# Fitting a nanobody to the helices of a DUF2383 protein

A glutamate sits on a helical face of our target, a DUF2383 domain-containing protein from Planctomycetota, with a tyrosine, a histidine and another glutamate close by. The binder is a nanobody whose CDR2 and CDR3 loops meet around it. All structures and outcomes here are computed, so read every effect on binding as a prediction rather than a measurement.

Target sequence: MAIVTVEDVLECAERFEQMLAAYYGELSEHAAREGVRMLTDYMSRHRVRILEALDKLSCEQVDRTRSVPLRYGPHVADHTCFEGVTLSPDSDAADVLDAAVNFDECLVRLYRQVLQQDVEEDVKELFESLLHAEQRDEIELKKIKAMDYF

Starting nanobody: QVQLVESGGGLVQAGDSLRLSCAASGRTYRIYATAWFRQAPGKEREFVAAITELGGYTYYADSVRGRFTISKDNAKNTVNLRMNSLKSEDTAIYYCAANLNPLKRDYPPEETYDYWGQGTQVTVSS

Modelled complex:
Amino acid sequence: MAIVTVEDVLECAERFEQMLAAYYGELSEHAAREGVRMLTDYMSRHRVRILEALDKLSCEQVDRTRSVPLRYGPHVADHTCFEGVTLSPDSDAADVLDAAVNFDECLVRLYRQVLQQDVEEDVKELFESLLHAEQRDEIELKKIKAMDYF
Amino acid sequence: QVQLVESGGGLVQAGDSLRLSCAASGRTYRIYATAWFRQAPGKEREFVAAITELGGYTYYADSVRGRFTISKDNAKNTVNLRMNSLKSEDTAIYYCAANLNPLKRDYPPEETYDYWGQGTQVTVSS
Repeated sequence: MAIVTVEDVLECAERFEQMLAAYYGELSEHAAREGVRMLTDYMSRHRVRILEALDKLSCEQVDRTRSVPLRYGPHVADHTCFEGVTLSPDSDAADVLDAAVNFDECLVRLYRQVLQQDVEEDVKELFESLLHAEQRDEIELKKIKAMDYF
Repeated sequence: QVQLVESGGGLVQAGDSLRLSCAASGRTYRIYATAWFRQAPGKEREFVAAITELGGYTYYADSVRGRFTISKDNAKNTVNLRMNSLKSEDTAIYYCAANLNPLKRDYPPEETYDYWGQGTQVTVSS
């Protein structure tokens, strides 16, 4: 079994963010409803900014923090997280927001798996920041859906 | 690293159908989009079709729209090109290509793709 490191988890998260940005971008270009196009365009740009922040953290965490071994593999199972997502050009905002919450939950699970281990303070601080950001995003998505603006 | 191997090429008659397959190996989880290109003798290589890993969005060159279908077989981890109503103009070497950068979402340019297969010959007789 291969050793999984903090770097492996960060690369997995970075890849997932790239995939999300692209997915929302494609949907924004194909969606029939203007409100959905605007929402997904916003979501795509949001994930790009998260990706930029992850790139900065990866560069700043060049030290031993990135080499710290972990007990589990770095799988946000991209296939399982996107499995069953059937958004179409005619999807409404509620469907999009439900999918977005599911995607946030995937990252939340990934980061929690790191934090459930006995990790150094640097690693803990990094992943608590990442987890907090995703949980905050998830709360906002659920709030938007509950308001039924779209 | 990603390696792509095309298969299914051959000699067929005009009006026939043919199915090409692109098998990916290596770090295949990195692939965001897969495309088919083709190059006829004496011509520049041209875009045929592409499919995204997420959402399964498809894109077609005008010359093949309605006749060719690109699809992904997740069980076999292959991207297939089903070519119906083949014409002599479809004679070419067909190449599979993979885009590993989800932020590059303009699919017809060759520059979008990071890895290329060796190609498979399709010949359509009159």

Residues are numbered sequentially along each chain, without an antibody numbering scheme, which makes that glutamate Glu26. Each mutant carries one replacement in the nanobody and is compared with the parent, the best design so far.

1. Y57N is predicted to leave the nanobody binding much less tightly. In the parent, Tyr57 of CDR2 rests against the target's Glu26 and His30. With asparagine there, no reliable binding pose emerges, perhaps because a short polar side chain cannot cover the same surface as a ring.

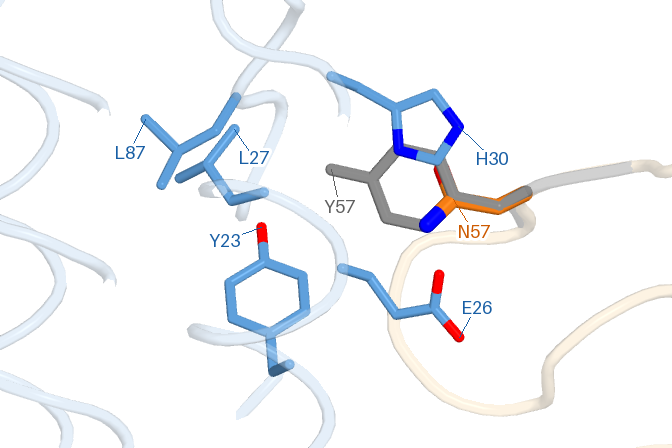
Y57N laid onto the parent's pose near the target's Glu26 and His30, with the old side chain gray, the new one orange and target residues blue. These views use one predicted model apiece and draw its polar contacts as dashes; the discussion ignores those that don't recur across predictions.

2. With Y57F, the modelled complex strengthens. Phenylalanine keeps the contacts with the target's Glu26 and His30 and adds Tyr23 and Leu27, suggesting that the ring settles better into this partly hydrophobic patch without its hydroxyl. Elsewhere, the binder's Tyr32 gains a hydrogen bond to Glu26, and its Pro102 meets the target's Arg15. This mutant becomes the parent.

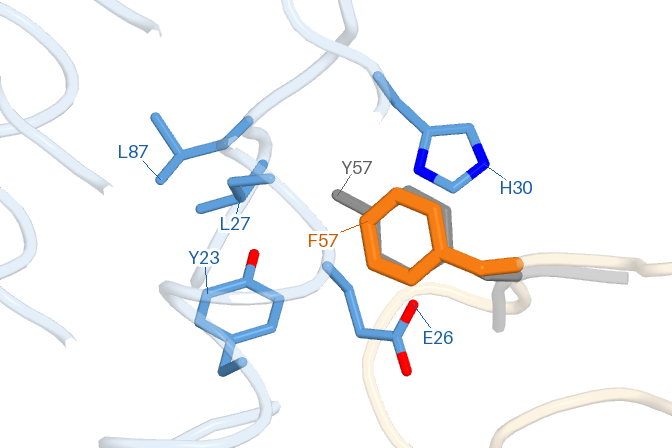
Y57F beside the target's Tyr23, Glu26, Leu27 and His30.

3. The F57Q mutant shows sharply diminished predicted binding. Phe57 lies across the target's Tyr23, Glu26, Leu27 and His30, whereas the glutamine version finds no dependable pose. Both amides tried here fare badly, which points to a need for a broad, nonpolar surface.

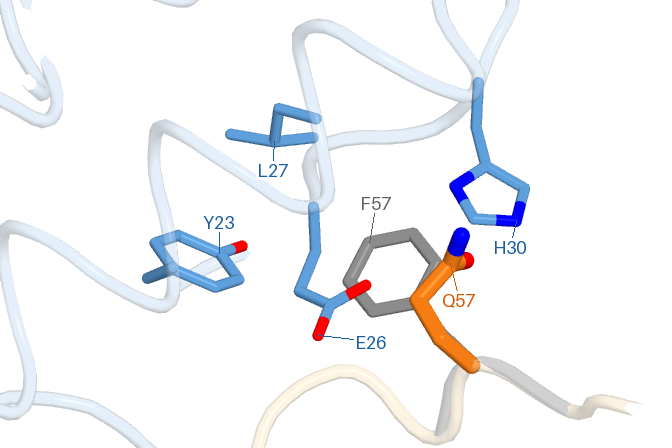
F57Q laid onto the parent's pose, with the target's Tyr23, Glu26, Leu27 and His30.

4. For Y32W, the computed change in binding is an increase. Tyr32, in CDR1, touches the target's Ala22 and hydrogen-bonds to Glu26. Tryptophan gives up that bond but stays against both residues and reaches Met19. The larger ring's hydrophobic coverage seems to be worth more than the polar contact, and Trp32 joins Phe57 in the parent.

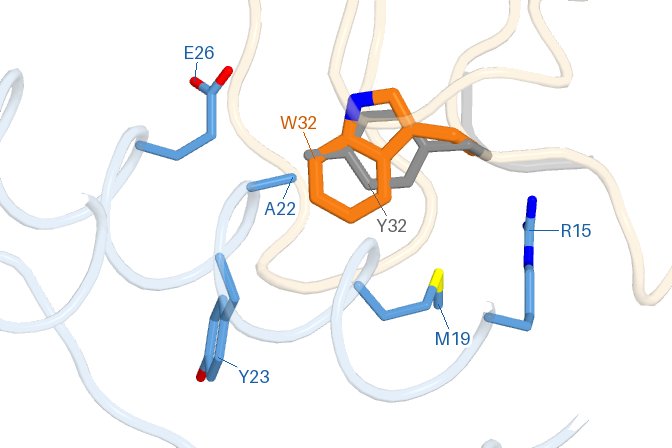
Y32W with the target's Met19, Ala22 and Glu26.

5. Next comes R105W, and predicted affinity worsens. Arg105, in CDR3, runs along the target's Ala22, Gly25 and Glu26 and forms salt bridges with Glu26 and Glu29. Tryptophan only grazes Glu26, and the binder's Tyr107 loses its hydrogen bond to that residue. New contacts elsewhere, including the binder's Leu103 against the target's Ala21, apparently cannot make up for the lost charge pairing.

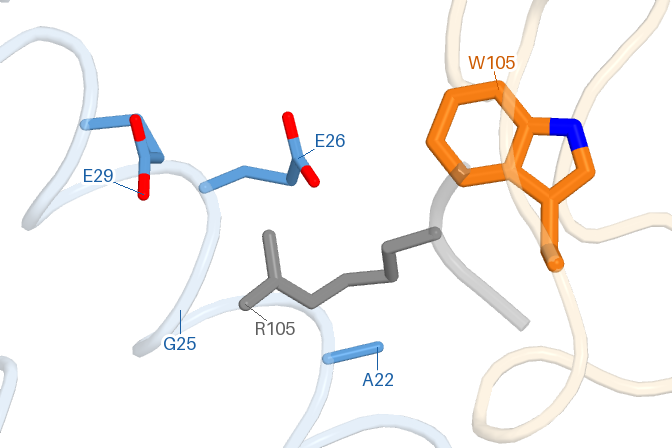
R105W near the target's Ala22, Gly25, Glu26 and Glu29.

6. R105I is also expected to loosen the nanobody's hold. Isoleucine makes no lasting contact where arginine bridges the target's Glu26 and Glu29. Since neither an aromatic nor an aliphatic replacement matches the parent, this acidic spot appears to favor a long, positively charged side chain.

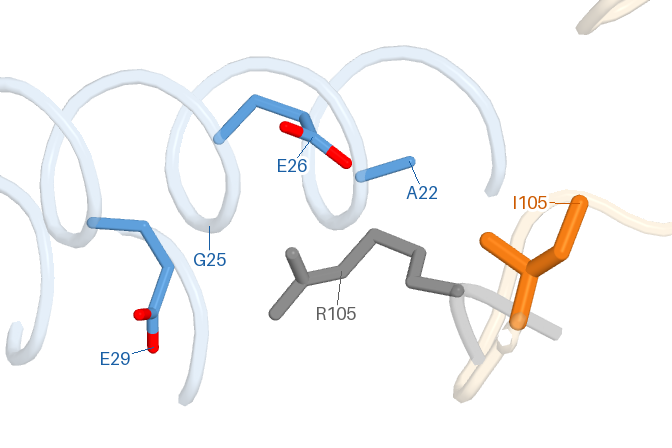
R105I near the target's Ala22, Gly25, Glu26 and Glu29.

7. After Y59R, the modelled complex holds about as well as before. Tyr59, in CDR2, hydrogen-bonds to the target's Glu26 and leans on both it and His30. Arginine instead forms salt bridges with Glu26 and Glu29 and a hydrogen bond with His30. This looks like an even trade of one set of interactions for another, and the parent keeps Tyr59.

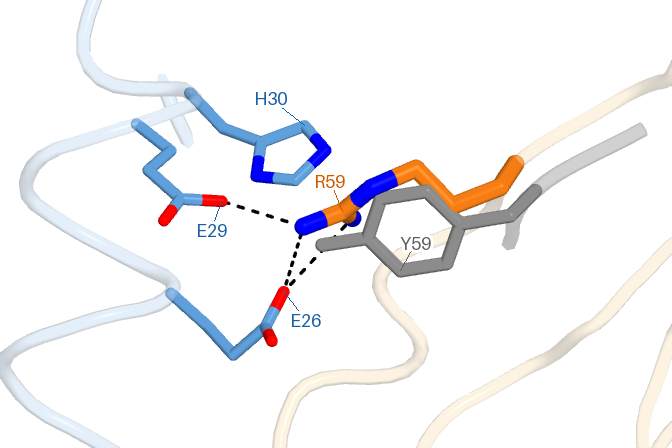
Y59R among the target's Glu26, Glu29 and His30.

8. In the Y107N mutant, predicted binding is greatly diminished. Tyr107, in CDR3, both presses against the target's Glu26 and hydrogen-bonds to it. With asparagine, the nanobody has no convincing placement on the target. An amide can donate hydrogen bonds, but this one probably lacks the reach and bulk of tyrosine.

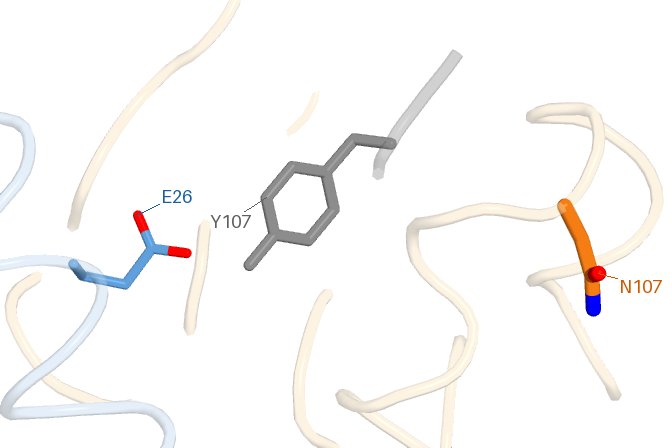
Y107N laid onto the parent's pose beside the target's Glu26.

9. For Y107I, the expected change in binding is a large decrease. Isoleucine cannot reproduce tyrosine's hydrogen bond and keeps no stable contact with the target, while the binder's Trp32 and Arg105 stop nestling against Glu26. Taken with the asparagine result, this suggests that the position needs a ring and a hydrogen-bond donor together, though neither mutant separates the two roles.

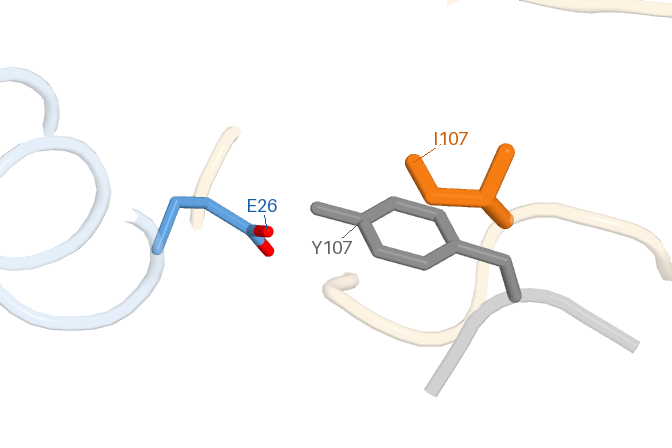
Y107I beside the target's Glu26.

10. Moving to Y59I, computed affinity worsens. Tyrosine's contacts with the target's Glu26 and His30 disappear, and isoleucine supplies nothing persistent in their place. As arginine is tolerated here, the likely requirement is a side chain long and polar enough to engage Glu26.

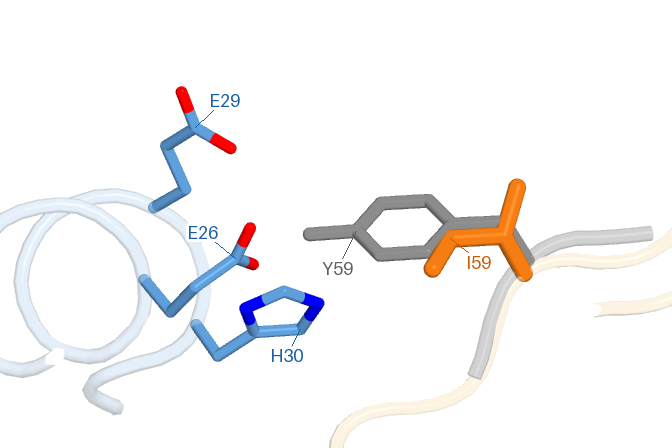
Y59I near the target's Glu26, Glu29 and His30.

11. L54F is predicted to make the nanobody bind more tightly. Leu54, in CDR2, sits among the target's Met19, Tyr23 and Phe82. Phenylalanine keeps these neighbors and adds His79, plausibly filling this aromatic-rich patch more completely. The binder's Trp32 trades its contact with Glu26 for one with Tyr23, and its Arg30 comes to rest against the target's Arg15. The parent now carries Trp32, Phe54 and Phe57.

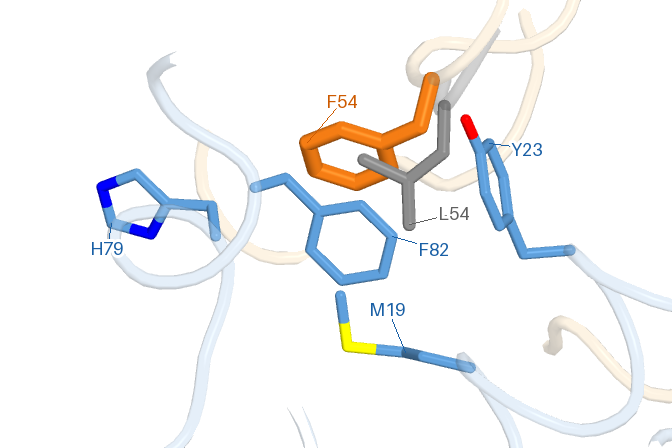
L54F among the target's Met19, Tyr23, His79 and Phe82.

12. With G55F, the modelled complex weakens greatly. Gly55, in CDR2, only brushes the target's Tyr23, while phenylalanine reaches Tyr23, Glu26, Leu27 and Leu87. There are other gains too, but the binder's Phe54 loses the target's His79, Phe57 loses Tyr23, and Arg30 loses a backbone hydrogen bond to Arg15. The new ring may crowd its neighbors out of place, or the loop may need glycine's flexibility.

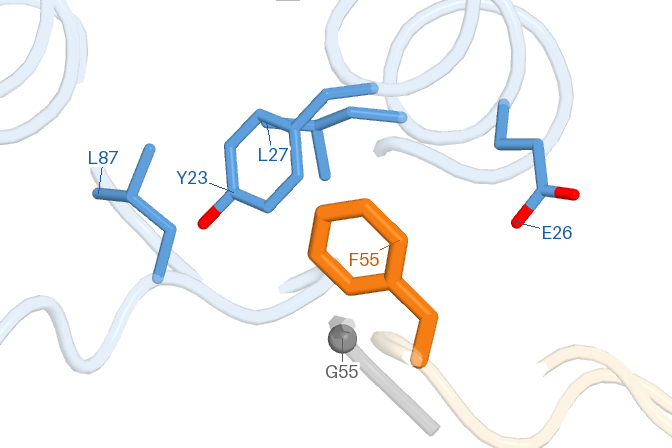
G55F with the target's Tyr23, Glu26, Leu27 and Leu87.

13. The W32F mutant has much diminished predicted binding. Trp32 spans the target's Met19, Ala22 and Tyr23, but phenylalanine keeps only Met19 and shifts toward Arg15 and Gln18. The binder's Leu100 and Pro102 lose contacts with Arg15, and its Tyr59 no longer leans on Glu26. The smaller ring seems to let the interface slip.

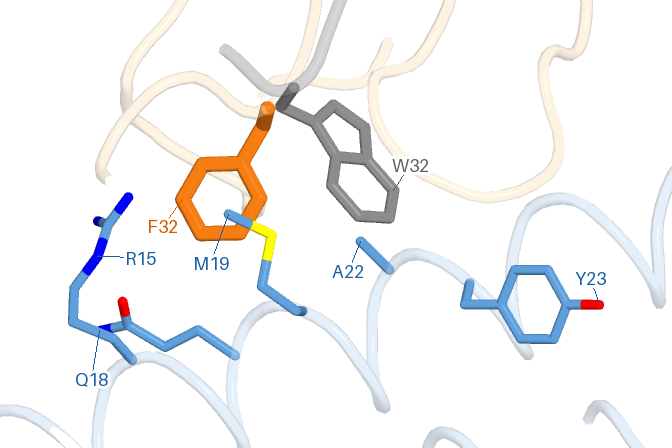
W32F with the target's Arg15, Gln18, Met19, Ala22 and Tyr23.

14. For W32Y, which restores the starting residue, the computed change in binding is a steep decrease. Tyrosine touches the target's Met19 and Ala22 and regains its hydrogen bond to Glu26, but misses Tyr23. The binder's Phe54 also loses Tyr23, its Tyr29 loses His79, and its Arg30 stops resting against Arg15. With both smaller rings falling short, tryptophan's size is the likely advantage.

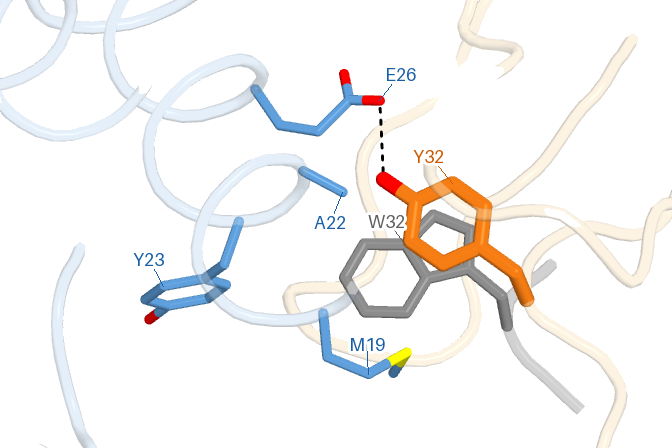
W32Y with the target's Met19, Ala22, Tyr23 and Glu26.

15. Under T52N, predicted affinity worsens severely. Thr52, in CDR2, lies against the target's Glu26, and asparagine keeps that contact and adds a hydrogen bond. However, the binder's Phe54 and Phe57 both lose the target's Tyr23, and its Tyr59 no longer leans on Glu26. Threonine may hold the loop in a shape that matters more than the extra bond.

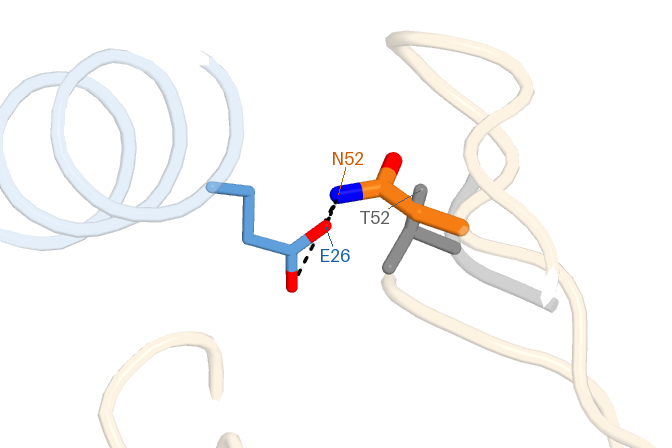
T52N beside the target's Glu26.

The best design is the mutant from paragraph 11, which combines Y32W, L54F and Y57F. It is predicted to bind far better than the starting nanobody, and its interface is modelled with confidence.

Final nanobody: QVQLVESGGGLVQAGDSLRLSCAASGRTYRIWATAWFRQAPGKEREFVAAITEFGGFTYYADSVRGRFTISKDNAKNTVNLRMNSLKSEDTAIYYCAANLNPLKRDYPPEETYDYWGQGTQVTVSS

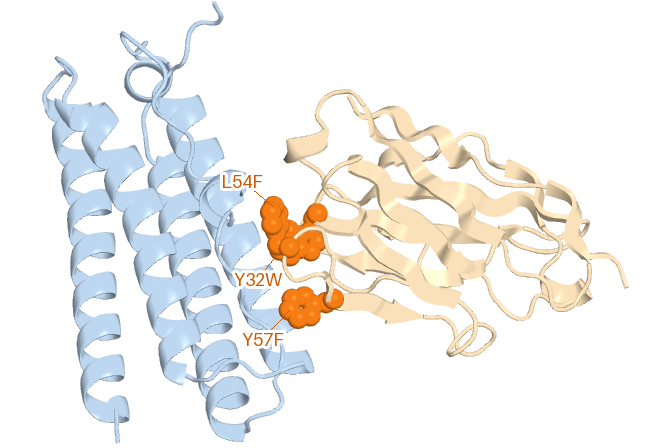
The whole final complex, with the target pale blue, the binder pale orange and the side chains that differ from the start as orange spheres.

So what does this target want? The predictions favor aromatic side chains gathered around its Tyr23: tryptophan at binder position 32 over Met19 and Ala22, phenylalanine at 54 toward His79 and Phe82, and phenylalanine at 57 toward Leu27 and His30. Around the target's Glu26 and Glu29, they favor long polar partners, namely arginine at binder position 105, tyrosine at 107, and tyrosine or arginine at 59.

They argue against amides at binder positions 57 and 107, smaller rings at 32, and nonpolar substitutes at 59, 105 and 107. They also favor leaving the binder's Thr52 and Gly55 alone, since the replacements tried there gain local contacts while pulling neighboring rings off the target's Tyr23.